Student: The target is a Bacillus metal-dependent phosphohydrolase, HD subdomain: MNIEGIEMEVRCTGDVCSDALEFLRRHNHEKTAEHSIRVKQAAERLANRFHVPAQKAGIAGMMHDIRGVIPNEKRIAAAEALGIDILPEERIFPMIIHQKLSKVMARDLFQVADEDILNAIECHTTLKKILPSSTLSCFQRTK

The starting binder is a nanobody: QVQLQESGGGLVQPGGSLRLSCAASGTDFEYDEMGWYRQAPGKERELVASIDINDSPNYAESVEGRFTISRDNVKNTLYLQMNSLKPEDTAMYYCRDEEEESWGQGTQVTVSS

Folding the sequences together gives this model.
Amino acid sequence: MNIEGIEMEVRCTGDVCSDALEFLRRHNHEKTAEHSIRVKQAAERLANRFHVPAQKAGIAGMMHDIRGVIPNEKRIAAAEALGIDILPEERIFPMIIHQKLSKVMARDLFQVADEDILNAIECHTTLKKILPSSTLSCFQRTK
Amino acid sequence: QVQLQESGGGLVQPGGSLRLSCAASGTDFEYDEMGWYRQAPGKERELVASIDINDSPNYAESVEGRFTISRDNVKNTLYLQMNSLKPEDTAMYYCRDEEEESWGQGTQVTVSS
Repeated sequence: MNIEGIEMEVRCTGDVCSDALEFLRRHNHEKTAEHSIRVKQAAERLANRFHVPAQKAGIAGMMHDIRGVIPNEKRIAAAEALGIDILPEERIFPMIIHQKLSKVMARDLFQVADEDILNAIECHTTLKKILPSSTLSCFQRTK
Repeated sequence: QVQLQESGGGLVQPGGSLRLSCAASGTDFEYDEMGWYRQAPGKERELVASIDINDSPNYAESVEGRFTISRDNVKNTLYLQMNSLKPEDTAMYYCRDEEEESWGQGTQVTVSS
């Protein structure tokens, strides 16, 4: 699959975290790969403290920025090519678009089916004042 | 605590240049997407430019080719180089950490013919 000139090849091995890591490294995004490992580990620790499923939180943390292989200037075009609806007010904040991209890539390229994981990837900053709504939006405090 | 402090604004003639700086603290700066926004009186705040973890930039169409976003991850400082300034660029300019959803206090840019 080719999106905005970027090869979106994913070999799904059954271990989505390893698959995501390999994907990022194959695209020469080692900094994002290192960051995603840190976020996964922090998400797992936080999930254990709040009695939320740690494996799901870890997967969402690992996958939160897989869209990073898409150059920033192409994010809207890539979102449209992936069939993502972007509201005019959402165009103001790059992070909302990035979260939607990562969710759709996780679902469609990495075959993540678990809605709790997918919602955690998408659930971000616009819900920050509603802290119990997503464990991943709280992970900013554990960095 | 997240703190963002903009500087470098001022009064400039059309065609002139300014370089805005945003000093960041209390954040994981090099991993965060950072943005510059602006708001003119009576208008909505708009994205001017953003830069992601990979230093991949994005620009509003109105500033493409004239403005350059960059950052120094050693100094935790975000920059906006503004060239070929126009009266339409007059606004309060804000730095934002997109991950923390934190804003600076803003710096005024005035382009006076």

Where do they meet?

Tutor: At a mostly helical site that includes the target's K31, H35, R67, N72 and the stretch from I92 to M95. Numbering runs sequentially along each chain, without an antibody scheme. All structures here, and all gains, losses and ties in binding, are computed rather than measured.

Student: The binder's E100, in CDR3, only grazes the target's K128. How does E100D change binding?

Tutor: It is predicted to leave binding about as is. D100 rests against the target's K129 instead, apparently an even trade. We keep E100.

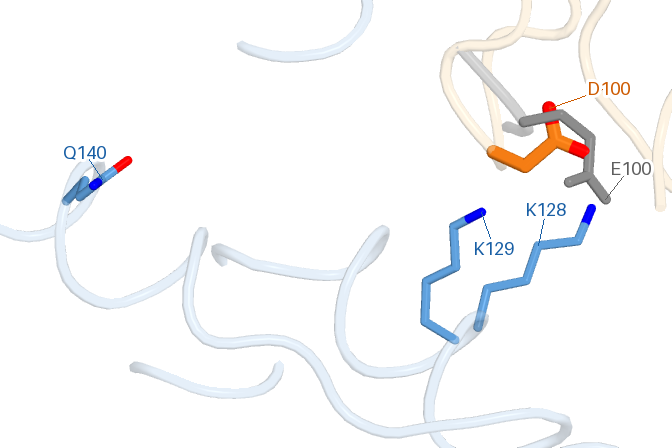
E100D near the target's K128 and K129, with the old side chain gray, the new one orange and target residues blue. In every panel, a dashed line is a polar contact in that particular model; the text goes by what most predictions agree on, which may be fewer bonds.

Student: Next door, E101 brushes the target's T125. What is the expected outcome of E101L?

Tutor: Likely weaker binding than the starting design. L101 finds no steady partner, and the binder's S50, N54 and S56 lose hydrogen bonds to the target's N72 and T32. Those losses lie in CDR2, so perhaps the whole binder shifts.

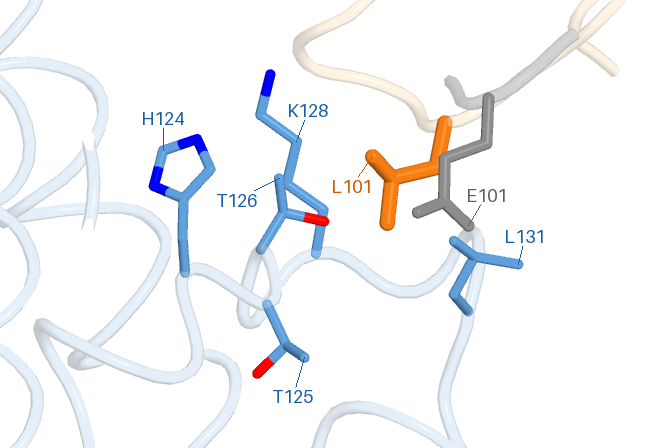
E101L beside the target's H124, T125 and K128.

Student: S56, in CDR2, hydrogen-bonds with the target's N72, using both its backbone and its side chain. Would S56G beat the best design so far?

Tutor: Probably not; it is predicted to fall short, with no reliable placement on the target. Glycine removes the hydroxyl and loosens the backbone, and either could unsettle the hold on N72.

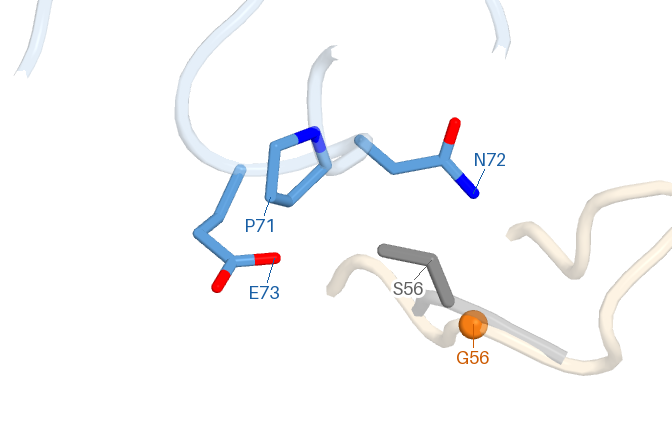
S56G beside the target's P71, N72 and E73.

Student: Also in CDR2, I53 lies against the target's K31 and H35. What does I53V do?

Tutor: It erodes predicted binding, and the binding mode becomes uncertain. Valine is a carbon shorter and may not reach far enough to cover those residues.

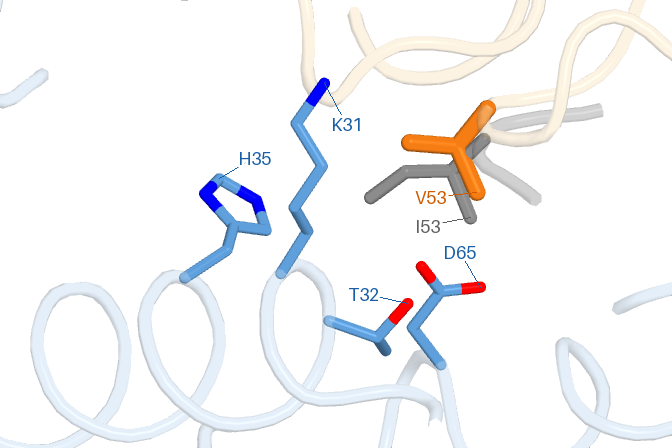
I53V near the target's K31, T32 and H35.

Student: E30, in CDR1, leans on the target's K31, with a salt bridge and a backbone hydrogen bond to it. What should we expect from E30Q?

Tutor: Binding likely comparable to the best design so far. Q30 gives up the salt bridge but retains the packing and backbone bond, suggesting that the charge is dispensable. E30 stays.

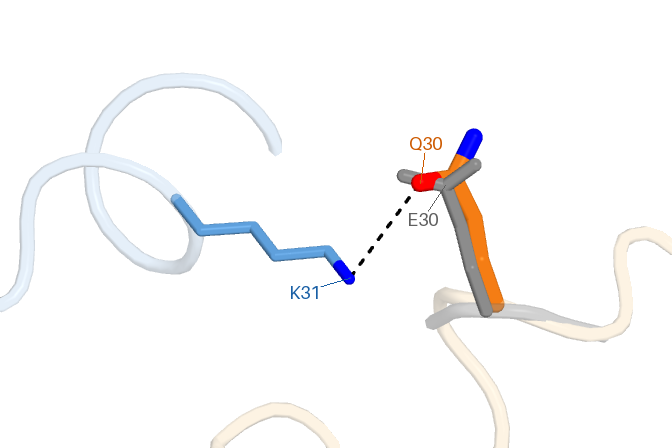
E30Q next to the target's K31.

Student: S50, in CDR2, hydrogen-bonds to the target's N72. If S50L were built, would it bind better?

Tutor: Probably not; it is predicted to fall far short, and no convincing complex emerges. Leucine cannot make that bond, and its bulk may crowd a polar spot.

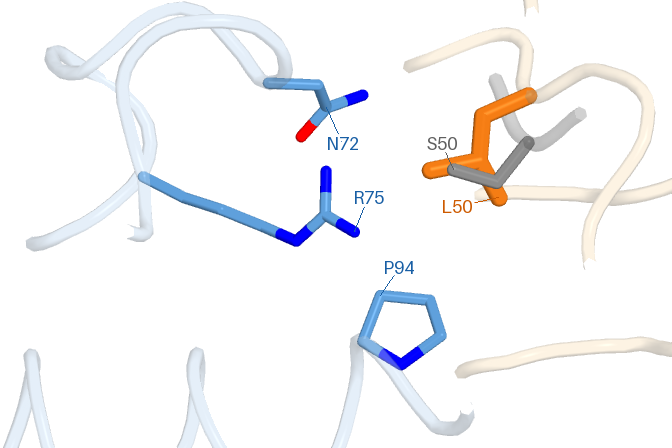
S50L among the target's N72, R75 and P94.

Student: Back to E30 and its hold on the target's K31. How does E30D affect binding?

Tutor: It weakens binding in the prediction, leaving the pose in doubt. Aspartate keeps the charge but is shorter. Since glutamine is tolerated, length seems to matter more than charge here.

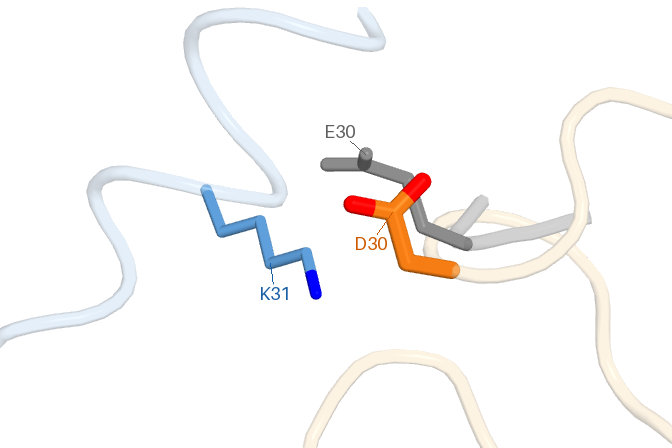
E30D next to the target's K31.

Student: E99, in CDR3, sits against the target's M95. What is the outlook for E99V?

Tutor: Likely impaired binding, with no dependable pose. Valine might seem a natural partner for methionine, so that contact doesn't explain it. The position may prefer a polar or acidic side chain.

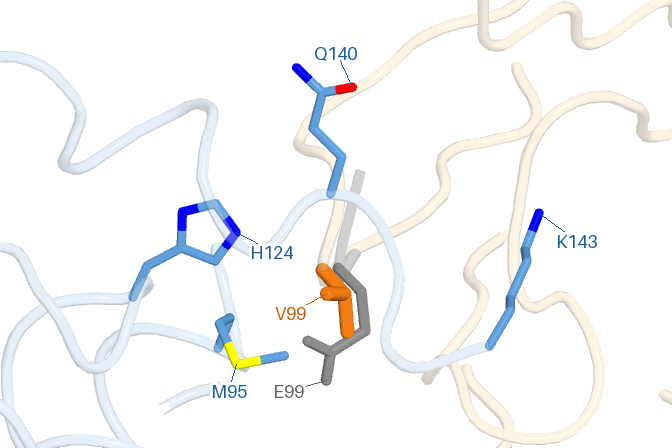
E99V near the target's M95 and H124.

Student: R96, also in CDR3, rests on the target's F93. Would R96I outdo the best design so far?

Tutor: Probably not; computed binding is worse and its geometry unresolved. Arginine can lay its long chain and flat, charged tip along an aromatic ring, which short, branched isoleucine presumably cannot match.

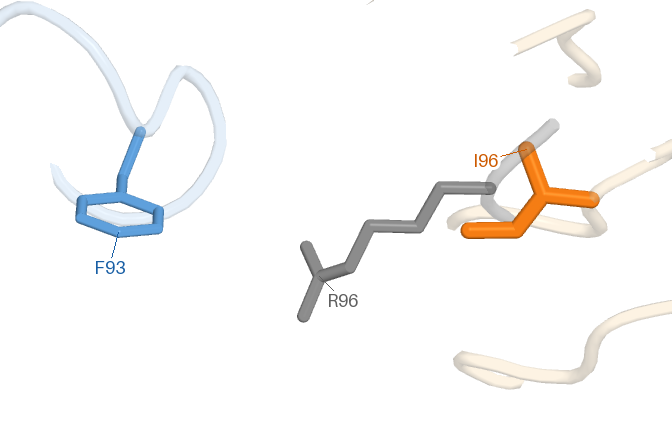
R96I beside the target's F93.

Student: Return to I53, against the target's K31 and H35. How does I53M change things?

Tutor: It boosts predicted binding. M53 keeps both partners, reaches the target's T32 and forms a backbone hydrogen bond to K31. Elsewhere, the binder's E33 gains a salt bridge to the target's R75 and packs against H98. Given the valine result, a longer, flexible chain seems to fill this spot better. This becomes the best design so far, and we build on it.

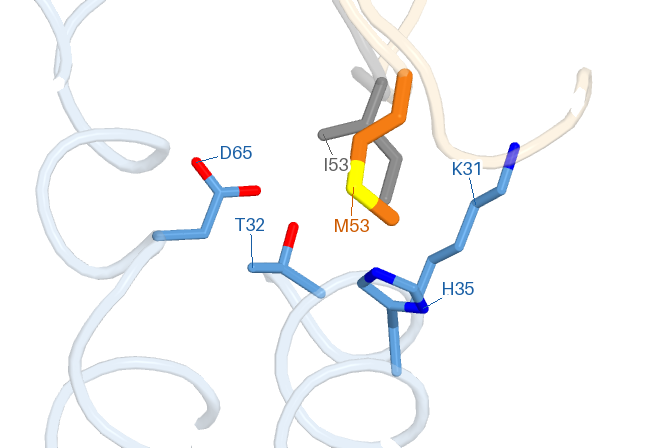
I53M near the target's K31, T32 and H35.

Student: In that design, E99 touches the target's M95 and forms a salt bridge with K128. What is the expected result of E99D?

Tutor: Likely about the same binding. D99 keeps the bridge but leaves M95. The binder's Y31 gains a backbone hydrogen bond to K128, while E30 loses its own to the target's K31. With valine faring worse, the acid may count for more than the M95 contact. We keep E99.

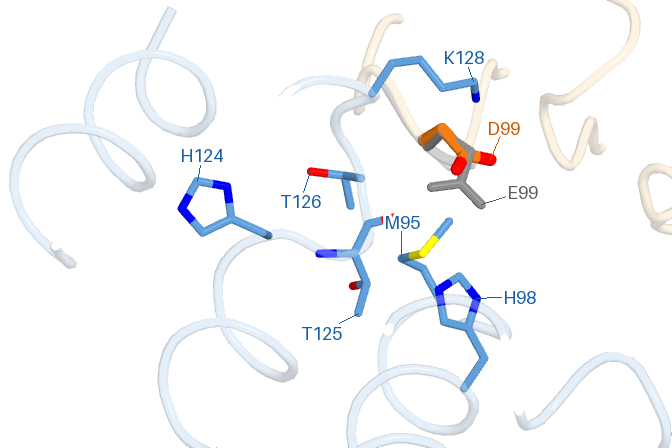
E99D near the target's M95 and K128.

Student: S56 now nestles against the target's N72 as well as hydrogen-bonding with it. Would S56T come out ahead?

Tutor: Probably not; it is predicted to fall far behind and has no trustworthy pose. Threonine keeps a hydroxyl, so the added methyl may crowd N72 or strain the loop.

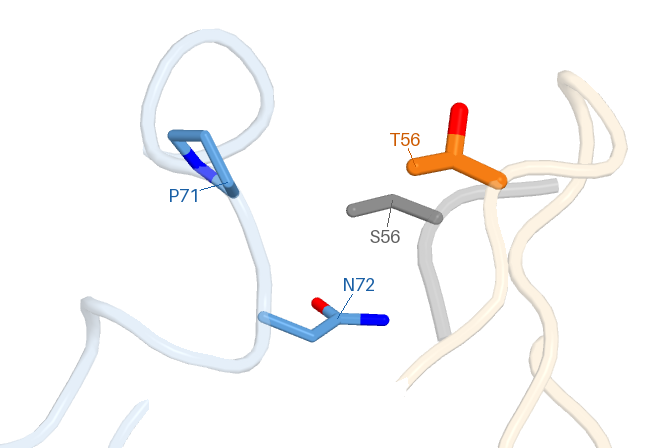
S56T beside the target's P71 and N72.

Student: What does S56I do to that same N72 contact and to binding?

Tutor: It sharply erodes predicted binding, again without a clear placement. Isoleucine branches like threonine and has no hydroxyl. Together with glycine, these results suggest a need for both small size and hydrogen bonding.

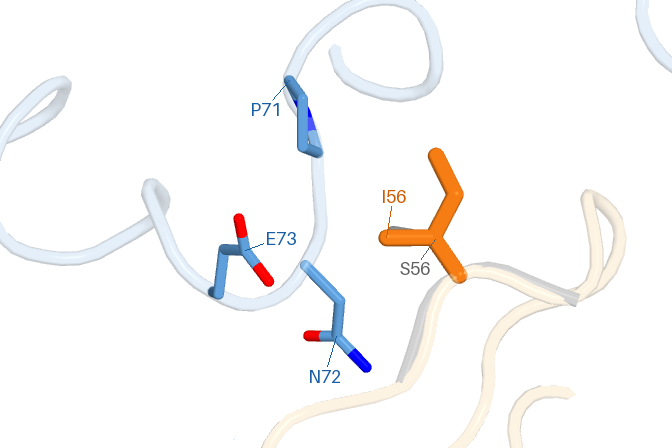
S56I, laid onto the earlier design's pose, beside the target's P71, N72 and E73.

Student: E100 still makes only glancing contact with the target's K128. What should E100D give with M53 present?

Tutor: Likely comparable binding once more. D100 just skims the target's K129, so this position seems peripheral. E100 stays.

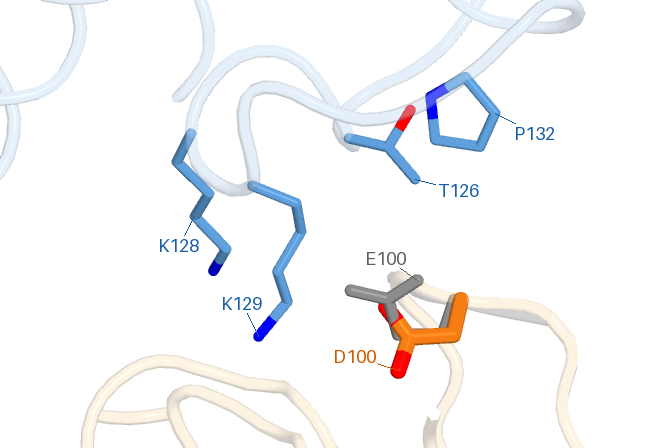
E100D near the target's K128 and K129.

Student: D28, in CDR1, forms a salt bridge with the target's R38. Would D28W beat the best design so far?

Tutor: Probably not; its predicted binding is far worse. W28 lies against the target's H35, and the bridge is gone. The binder's Y31 and E99 add contacts with the target's K128, while E33 loses its packing against H98. The new contacts apparently cannot offset swapping a small, paired acid for a bulky ring.

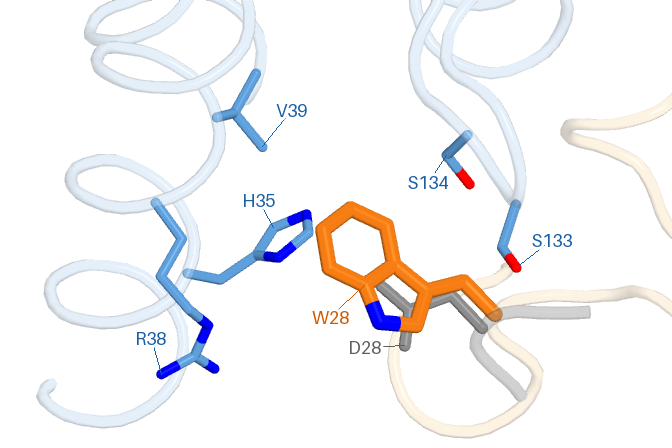
D28W near the target's H35 and R38.

Student: E98, in CDR3, lies across the target's P94 and M95. How does E98Q alter binding?

Tutor: It strengthens predicted binding. Q98 keeps both contacts, and a neutral amide probably costs less than a charge against this nonpolar patch. The binder's L47 now meets the target's I92, S50 bonds to R75, and D52 touches N72. Meanwhile E30 loses its backbone bond to K31, and E33 and Y37 lose packing against H98 and F93 respectively. The mutation is kept.

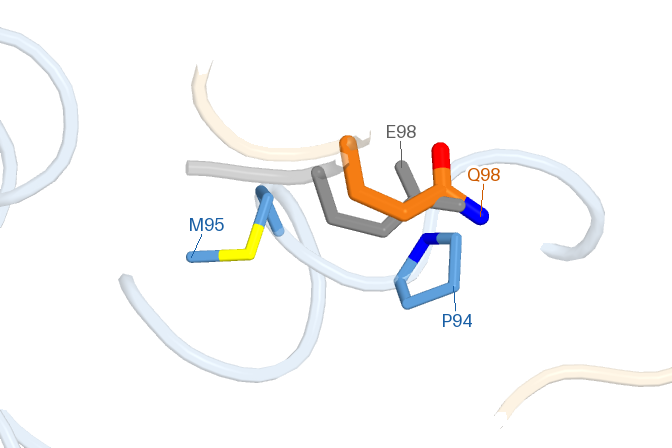
E98Q against the target's P94 and M95.

Student: Which design is best overall?

Tutor: The one carrying I53M/E98Q: QVQLQESGGGLVQPGGSLRLSCAASGTDFEYDEMGWYRQAPGKERELVASIDMNDSPNYAESVEGRFTISRDNVKNTLYLQMNSLKPEDTAMYYCRDQEEESWGQGTQVTVSS

It is predicted to bind far better than the start, though its modelled interface is only moderately certain.

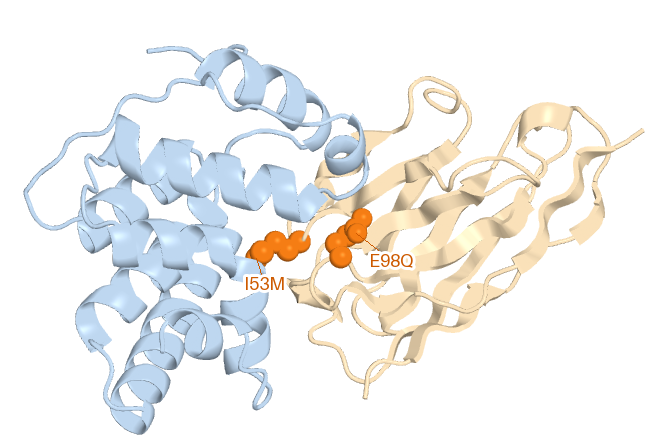
The whole final complex, with the target pale blue, the binder pale orange and the side chains at I53M/E98Q as orange spheres.

Student: So what does this target want from a binder?

Tutor: Around the target's K31 and H35, the predictions favor reach: methionine at binder position 53, and glutamate or glutamine at 30. Near the target's N72 and R75, they favor small hydrogen-bonding side chains, the serines at 50 and 56. Along the target's F93 to M95, they favor arginine at 96 and neutral glutamine at 98.

Acids suit the basic surroundings. Either one serves at 99, facing the target's K128, and aspartate is preferred to tryptophan at 28, although its bridge to R38 is not evident in the final model. The binder's E33 and D52 pair with the target's R75 and R67, and framework Y37 and L47 cover I92, but those positions are untested.

The predictions argue against shortening 30 or 53, replacing serine at 56, adding bulk at 28 or 50, and placing branched hydrophobic residues at 96, 99 or 101.